A lone phenylalanine, set on a strand just past a loop bearing an aspartate and a threonine, is the landmark of this site on bacterial Peptidase M15. The binder is a nanobody, numbered sequentially along its chain rather than by an antibody scheme.

Target: MTTEQWMTIKHFTYREFVSPDTGEENMDYRMVHFLDIMRQILGFPIVITSGYRTPEYNAKIGGVADSAHLRGLAVDIKCVSSFTRWKIVNFVMNWYNGVEVRRAGIGDTFLHIDIDSSLPNPVMWTY

Starting binder: QVQLQESGGGLVQPGGSLRLSCAASGTDLELYNMGWYRQAPGKERELVASIINGDNTDYAESVEGRFTISRDNVKNTLYLQMNSLKPEDTAMYYCRDSTRRSWGQGTQVTVSS

This is the structural model for those sequences.
């Protein structure tokens, strides 16, 4: 994302989305803008645990070879409580103004969401 | 794929300590989304402790302040330090790599009254 695009984002900074190995950030604006809207509407902090990944870092952590994280189209969100999970999943599944999230993975401690139309969609899976 | 092997379980008295280890097979790995789970007879498997992105830890309320999860990415090993053990902690303990969707076979912890 450009500096001008980041200036429009109220609740997140680029540092939350970098690949930890290089510090590179290659997020798609639509994904970050969706998160900013969601954070505003839900009214509680959204903790990003993974954003953009380099291919090398993605392999090192066990990500799939064609991961949406490689294209900056995905995030992992810290998600432990049942209430928080329900609130986020409900928002994600019902939001259709502009960006539509069509892919979600549900873990015990995190939620993956992505907008990658090149991958099978709509889908939801568990970890 | 990664193979996970737990060790360090055993029989211990109430108030005792154990350190569980989970060795991951492979080279140039980062243990990223890891967890310790336990299952007592007749109960559902439950999350005990988790580590996300190396720095984010969470604990079940029942073990908070007594258990500590940690990792060593050089040794490809996840740890669970268990202190002040109680009979209620008796269970089979499992290591989980959530990103790679892998389970260990488990190690038994028995806390005798």
């Amino acid at each position: 994302m450009t500096t001008e695009q980041w200036m429009t984002i109220k609740h997140f900074t680029y540092r939350e989305f970098v690949s930890p190995d290089t510090g590179e950030e290659n997020m798609d604006y639509r994904m970050v803008h969706f998160l900013d809207i969601m954070r505003q509407i839900l009214g509680f902090p959204i903790v990003i645990t993974s954003g953009y990944r380099t291919p090398e870092y993605n392999a090192k952590i066990g990500g799939v070879a064609d991961s949406a994280h490689l294209r900056g189209l995905a995030v992992d969100i810290k998600c432990v409580s049942s209430f928080t999970r329900w609130k986020i999943v409900n928002f994600v599944m019902n939001w259709y103004n502009g960006v539509e999230v069509r892919r979600a993975g549900i873990g015990d401690t995190f939620l993956h969401i992505d907008i990658d139309s090149s991958l099978p969609n709509p889908v939801m899976w568990t970890y | 794929q990664v193979q996970l092997q737990e060790s360090g379980g055993g029989l211990v008295q109430p108030g005792g300590s154990l350190r569980l280890s989970c060795a991951a097979s492979g080279t140039d790995l980062e243990l990223y989304n890891m967890g310790w789970y336990r299952q007592a007879p007749g109960k559902e498997r439950e999350l005990v402790a988790s580590i996300i992105n190396g720095d984010n830890t969470d604990y079940a309320e029942s073990v908070e302040g007594r258990f500590t999860i940690s990792r060593d990415n050089v040794k490809n090993t996840l740890y669970l330090q268990m202190n002040s053990l109680k009979p209620e902690d008796t269970a089979m303990y499992y290591c989980r790599d959530s990103t790679r969707r892998s389970w260990g076979q488990g190690t038994q912890v028995t806390v005798s009254s």

Every structure and every change in binding described here is a computed prediction, not a measurement.

At the start, the binder's CDR1 lies against the target's helical Lys60 and Ile61 and reaches Phe110. CDR2 covers the target's Thr49 and Thr109 and pairs with Lys78, while CDR3 rests near Gly62. The binder's framework Tyr37 hydrogen-bonds to the target's Asp108.

In the first trial, T57P+S98H is predicted to associate with the target far less readily than the starting design. The binder's Thr57 (CDR2) only grazes the target's Lys78, and its Ser98 (CDR3) only grazes Phe110 and Tyr127, yet the variant has no reliable placement. Proline may distort the backbone, or histidine may be too bulky. The starting design remains the current lead.

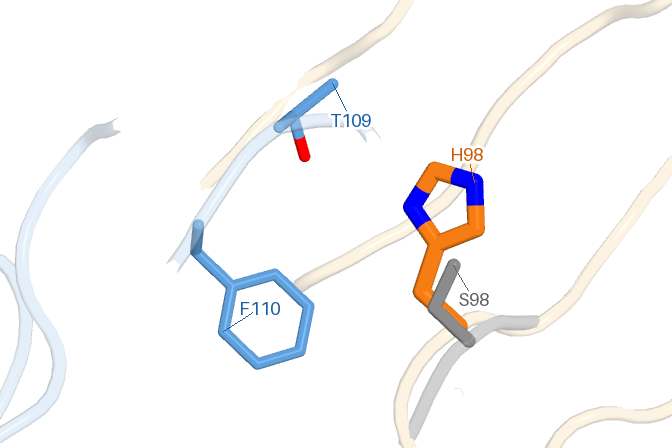
S98H overlaid on the earlier pose near the target's Thr109 and Phe110, with the old side chain gray, the new one orange and target residues blue. Throughout, dashed lines are the polar contacts of just the one model drawn; the discussion ignores those that don't recur across predictions.

With N53L+S98N+R101K, the binder appears in the model to bind much less tightly. In CDR2, the binder's Asn53 hydrogen-bonds to the backbone of the target's Thr49, which a leucine side chain cannot do, while the two CDR3 residues make only glancing contacts. No dependable complex emerges, so the cause stays uncertain and the mutations are dropped.

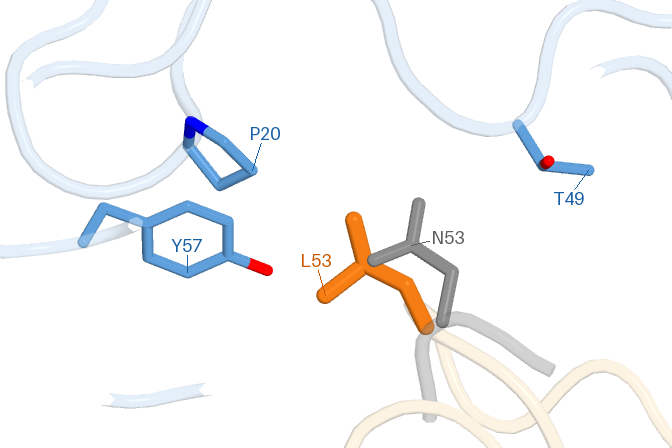
N53L overlaid on the earlier pose, with the target's Pro20, Thr49 and Tyr57.

The N33G+I52R variant is expected to show far weaker binding than the current lead, and is set aside. The binder's Asn33 (CDR1) leans on the target's Phe110, and its Ile52 (CDR2) on Thr49 and Thr109. Glycine removes one side chain and arginine puts a long, charged one in a snug spot; either could explain why the variant finds no settled position.

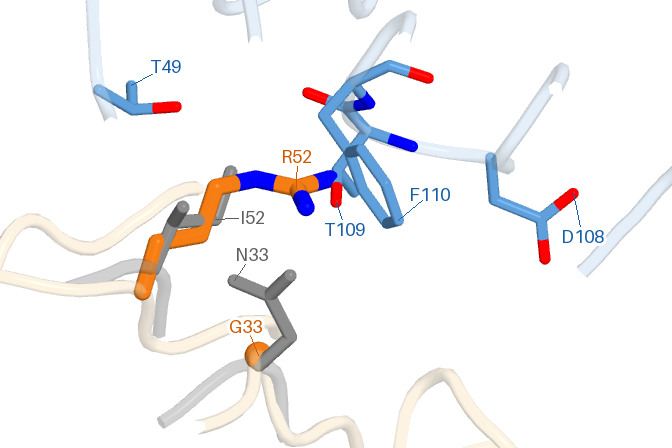
N33G+I52R overlaid on the earlier pose, with the target's Thr49, Thr109 and Phe110.

The binder with L29Y+N33A+R101N should, by prediction, bind much more avidly, and it becomes the current lead. In CDR1, the binder's Leu29 merely brushes the target's Lys60, whereas Tyr29 lies against Ile61 and Gly62, and Ala33 keeps the Phe110 contact. The binder's Asn101 settles against the target's Tyr127, though its Arg100 loses some contact with Ile61. Its unchanged Tyr32 gains hydrogen bonds to the target's Thr49 and Asp76 and contact with Ser50. CDR1 seems better seated, but no single mutation can take the credit.

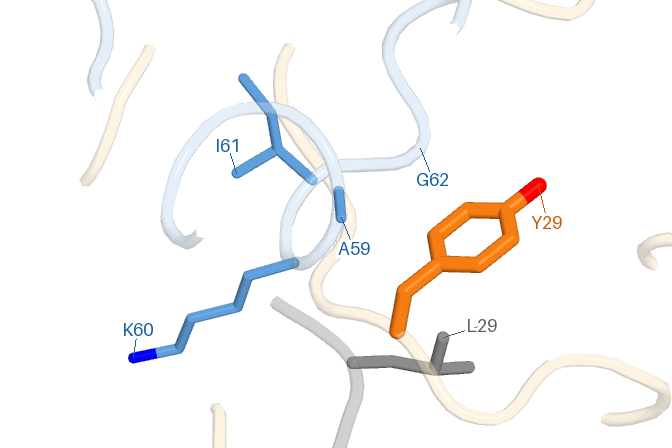
L29Y beside the target's Lys60, Ile61 and Gly62.

What E30V produces in the model is essentially unaltered binding. The binder's Glu30 (CDR1) has a salt bridge with the target's Lys60; valine gives that up, keeps the backbone-to-backbone hydrogen bond and adds contact with Ile61, as does the binder's Arg100. The salt bridge may be dispensable, or offset by the new packing. The current lead keeps glutamate.

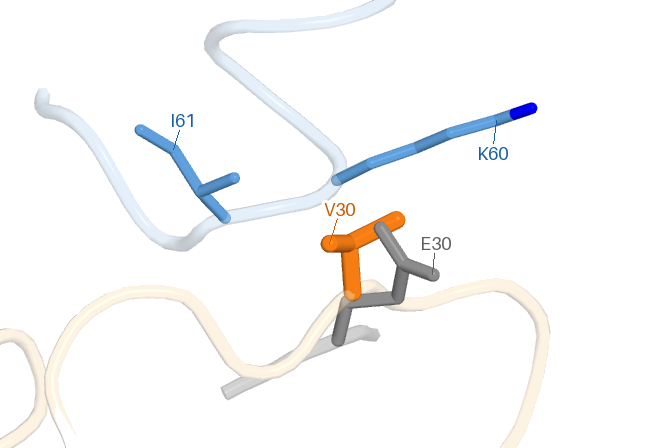
E30V next to the target's Lys60 and Ile61.

For N56G+R96L, predicted affinity is greatly diminished, and neither mutation is kept. The binder's Asn56 (CDR2) only skims the target, but its Arg96 (CDR3) forms a salt bridge with the target's Asp108 and a hydrogen bond to the Tyr127 backbone. Leucine can supply neither, a plausible reason that the variant cannot be placed with any certainty, though glycine may also loosen CDR2.

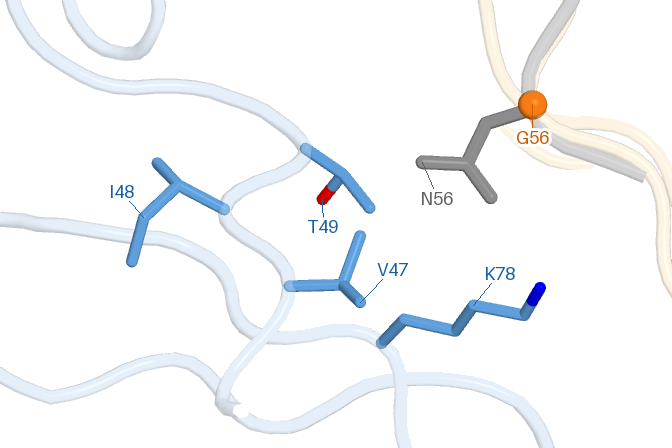
N56G overlaid on the earlier pose, with the target's Val47, Ile48, Thr49 and Lys78.

The S98V+R100N variant, altered twice in CDR3, is computed to associate far less readily than the current lead, which stands. The binder's Ser98 sits lightly against the target's Thr109, Phe110 and Tyr127, and its Arg100 hydrogen-bonds to the Ile61 backbone. The model yields no trustworthy arrangement; branched valine may crowd the site, or asparagine may fall short of the helix.

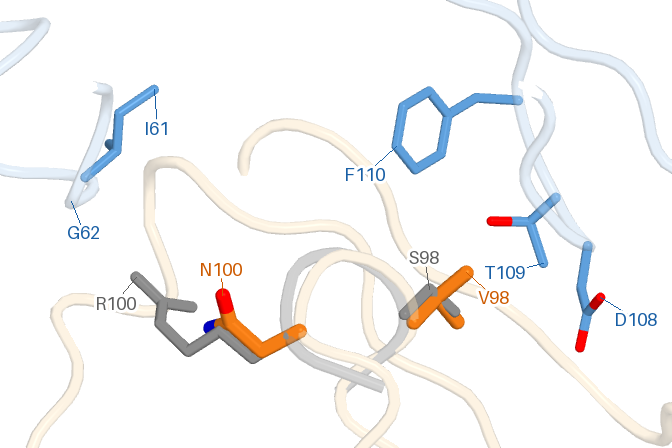
S98V+R100N overlaid on the earlier pose, with the target's Ile61, Gly62, Thr109 and Phe110.

With E30Y+S50G+I52A, the modelled binder appears to hold the target much less tightly, with no clear docking position. Tyrosine removes the charge pairing with the target's Lys60, while shrinking the binder's Ser50 and Ile52 strips CDR2 of its cover over the target's Thr109 and Thr49. Since valine is tolerated at position 30, lost packing or the ring's bulk seems likelier than lost charge. Nothing carries forward.

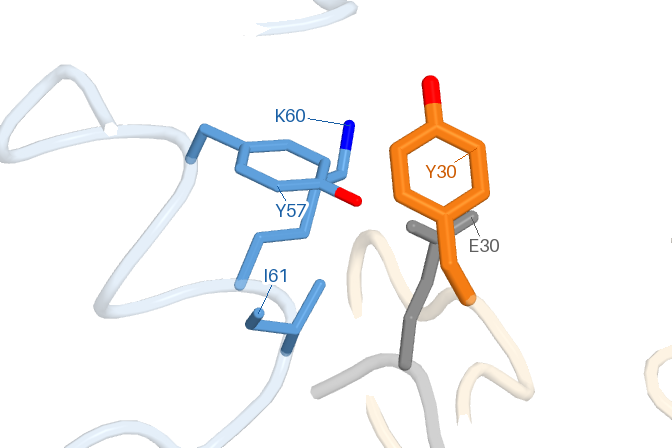
E30Y overlaid on the earlier pose, with the target's Tyr57, Lys60 and Ile61.

Y32N+N53R is expected to give weaker binding than the current lead and is not adopted. The binder's Tyr32 hydrogen-bonds to the target's Thr49 and Asp76 and nestles against Ser50 and Ile61; the shorter asparagine retains only Ile61. The binder's Arg53 keeps the bond to the target's Thr49 backbone and gains contact with Pro20, but loses the bond Asn53 makes to Tyr57. Either polar loss could contribute.

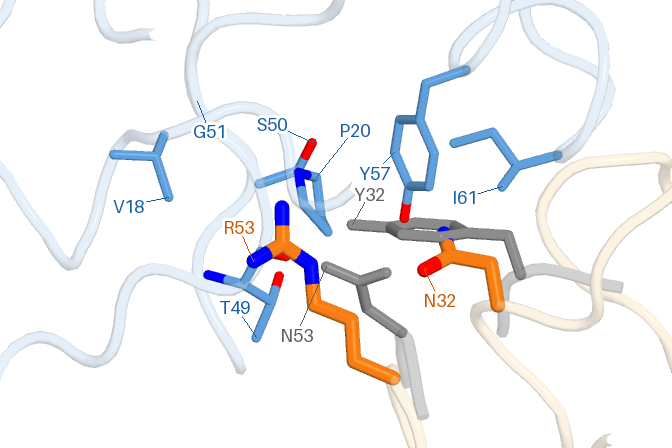
Y32N+N53R among the target's Pro20, Thr49, Ser50, Tyr57 and Ile61.

The binder with Y32F is predicted to bind far less avidly than the current lead, which keeps tyrosine. Only a hydroxyl is removed, yet the complex is no longer well defined. This suggests that the hydrogen bonds to the target's Thr49 and Asp76 anchor the interface, and that a purely nonpolar ring suits this polar spot poorly.

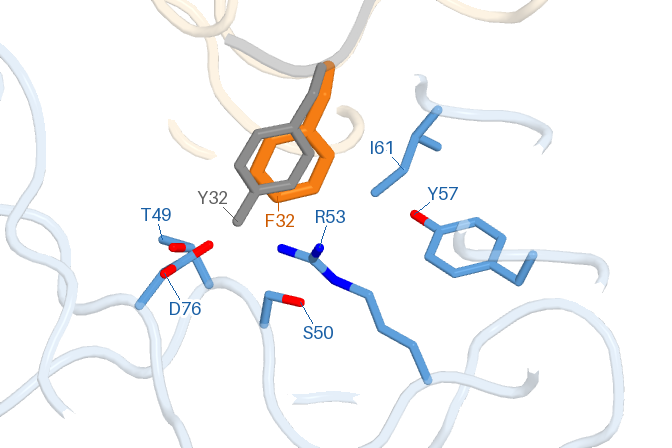
Y32F with the target's Thr49, Ser50, Ile61 and Asp76.

What Y32R+R96F yields is much weaker predicted binding and no credible placement, so it too is left behind. Arginine could in principle pair with the target's Asp76, but it lacks the shape of the binder's Tyr32, and phenylalanine at binder position 96 cannot form the salt bridge to the target's Asp108. Their effects cannot be separated.

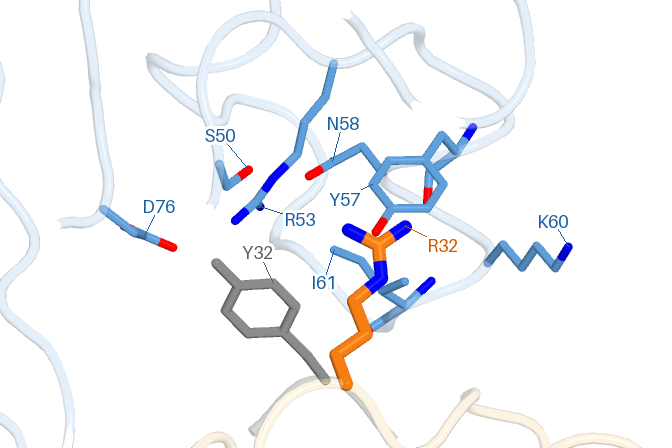
Y32R overlaid on the earlier pose, with the target's Ser50, Arg53, Ile61 and Asp76.

For Y29K, predicted affinity is improved, making this the current lead. The binder's Lys29 gives up the tyrosine's contact with the target's Ile61, stays against Gly62 and hydrogen-bonds to the Ala59 backbone. Carbonyls exposed at the end of a helix make good partners for a lysine, which may explain the gain. Meanwhile the binder's Ile52 reaches the target's Phe110, and its Arg100 loses the bond to Ile61.

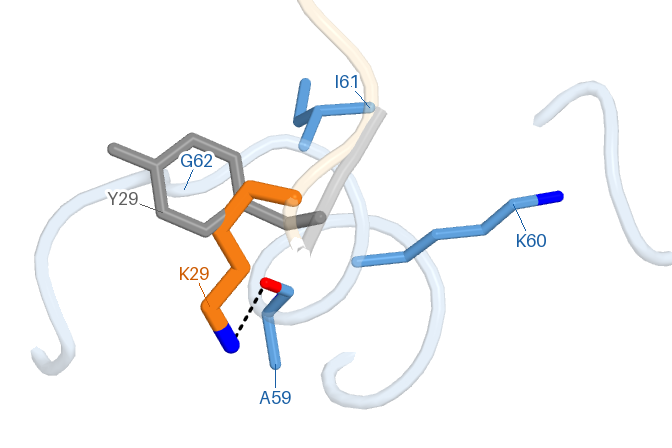
Y29K beside the target's Ala59, Lys60, Ile61 and Gly62.

The N56F+N101G variant is modelled as associating more readily than the current lead, and replaces it. Where the binder's Asn56 meets only the target's Thr49, Phe56 also covers Val47, a nonpolar surface suited to a ring. The binder's Gly101 has no lasting contact, giving up a faint one with the target's Tyr127, and its Ser98 gains a hydrogen bond to Asp108. Both mutations may contribute.

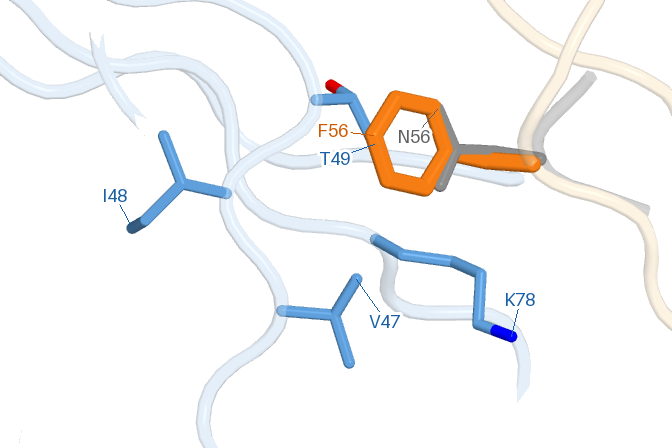
N56F against the target's Val47, Ile48, Thr49 and Lys78.

With R100V, the binder appears by computation to bind less tightly, so arginine stays. By now the binder's Arg100 only brushes the target's Ile61 and Gly62, and valine makes no persistent contact. So small a change in contacts does not readily explain the decline.

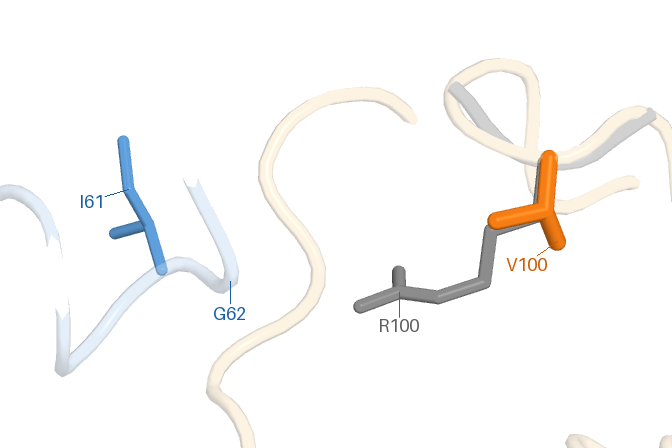
R100V near the target's Ile61 and Gly62.

The D58Y variant is expected to show weaker binding than the current lead and is passed over. The binder's Asp58 (CDR2) forms a salt bridge with the target's Lys78 and touches Val80. Tyrosine keeps only the Val80 contact, so the charge pair is probably what matters here.

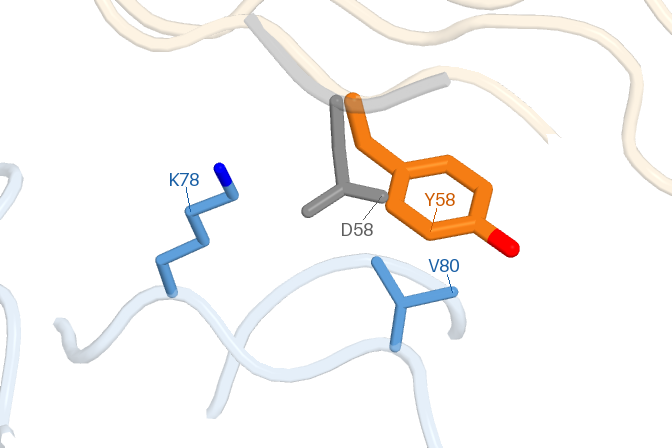
D58Y with the target's Lys78 and Val80.

The binder with F56L should bind less avidly, according to the prediction, and phenylalanine is retained. Leucine still meets the target's Thr49 but no longer Val47. Being hydrophobic is apparently not enough at this position without the ring's reach.

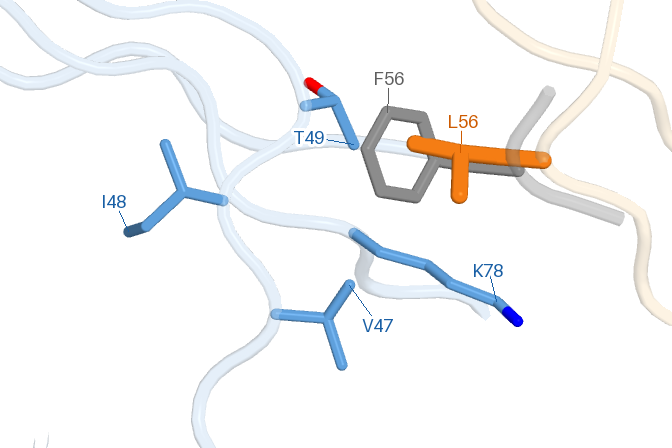
F56L beside the target's Val47, Ile48, Thr49 and Lys78.

What Y32S+A33S produces is far weaker modelled binding than the current lead. The binder's Ser32 touches the target's Ile61 but loses Thr49, Ser50 and Asp76, and its Ser33 scarcely meets Phe110. The binder's Asn53 and Ser98 also lose their bonds to the target's Tyr57 and Asp108. New contacts with the target's Lys78 and Ile61 apparently cannot compensate, and the mutations are discarded.

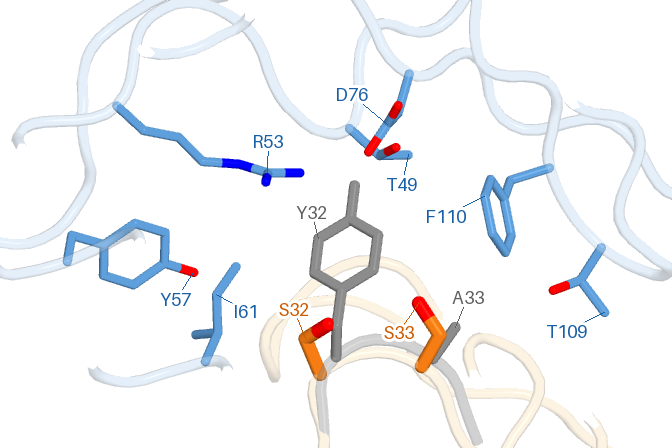
Y32S+A33S with the target's Thr49, Ile61, Asp76 and Phe110.

The best design overall carries L29K+N33A+N56F+R101G relative to the start. It is predicted to bind far better than the starting binder, through a confidently modelled interface.

Final binder: QVQLQESGGGLVQPGGSLRLSCAASGTDKELYAMGWYRQAPGKERELVASIINGDFTDYAESVEGRFTISRDNVKNTLYLQMNSLKPEDTAMYYCRDSTRGSWGQGTQVTVSS

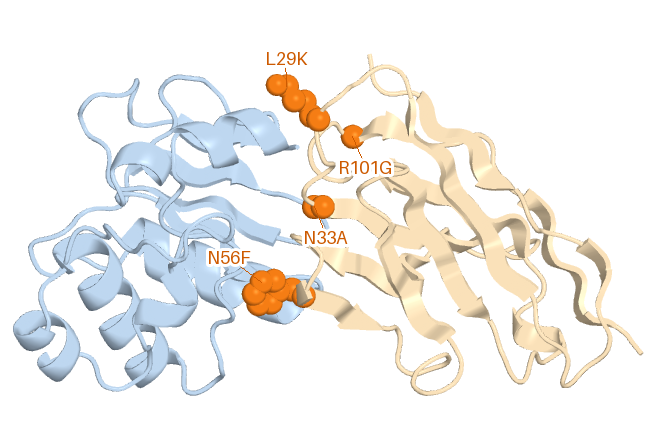
The final complex, with the target pale blue, the binder pale orange and the side chains that differ from the start as orange spheres.

Above all, the predictions favor tyrosine at binder position 32, with its ring against the target's Ile61 and its hydroxyl available to Thr49 and Asp76. Single mutations also support lysine at binder position 29 for the target's Ala59 backbone, phenylalanine at 56 for Val47 and Thr49, aspartate at 58 for Lys78, and arginine at 100 for less evident reasons. Binder position 30 accepts glutamate or valine, both keeping the backbone bond to the target's Lys60.

With support only from combined mutations and contacts, the predictions also favor the binder's Arg96, Ser98 and Tyr37 as polar partners for the target's Asp108, its small Ala33 against Phe110, its Ser50 and Ile52 over Thr109, and its Asn53 bonding to Thr49 and Tyr57. They argue against replacing the binder's Tyr32, even with phenylalanine, against trading the charges at 58 and 96 for uncharged bulk, and against thinning the CDR2 side chains that cover the target's Val47 and two threonines.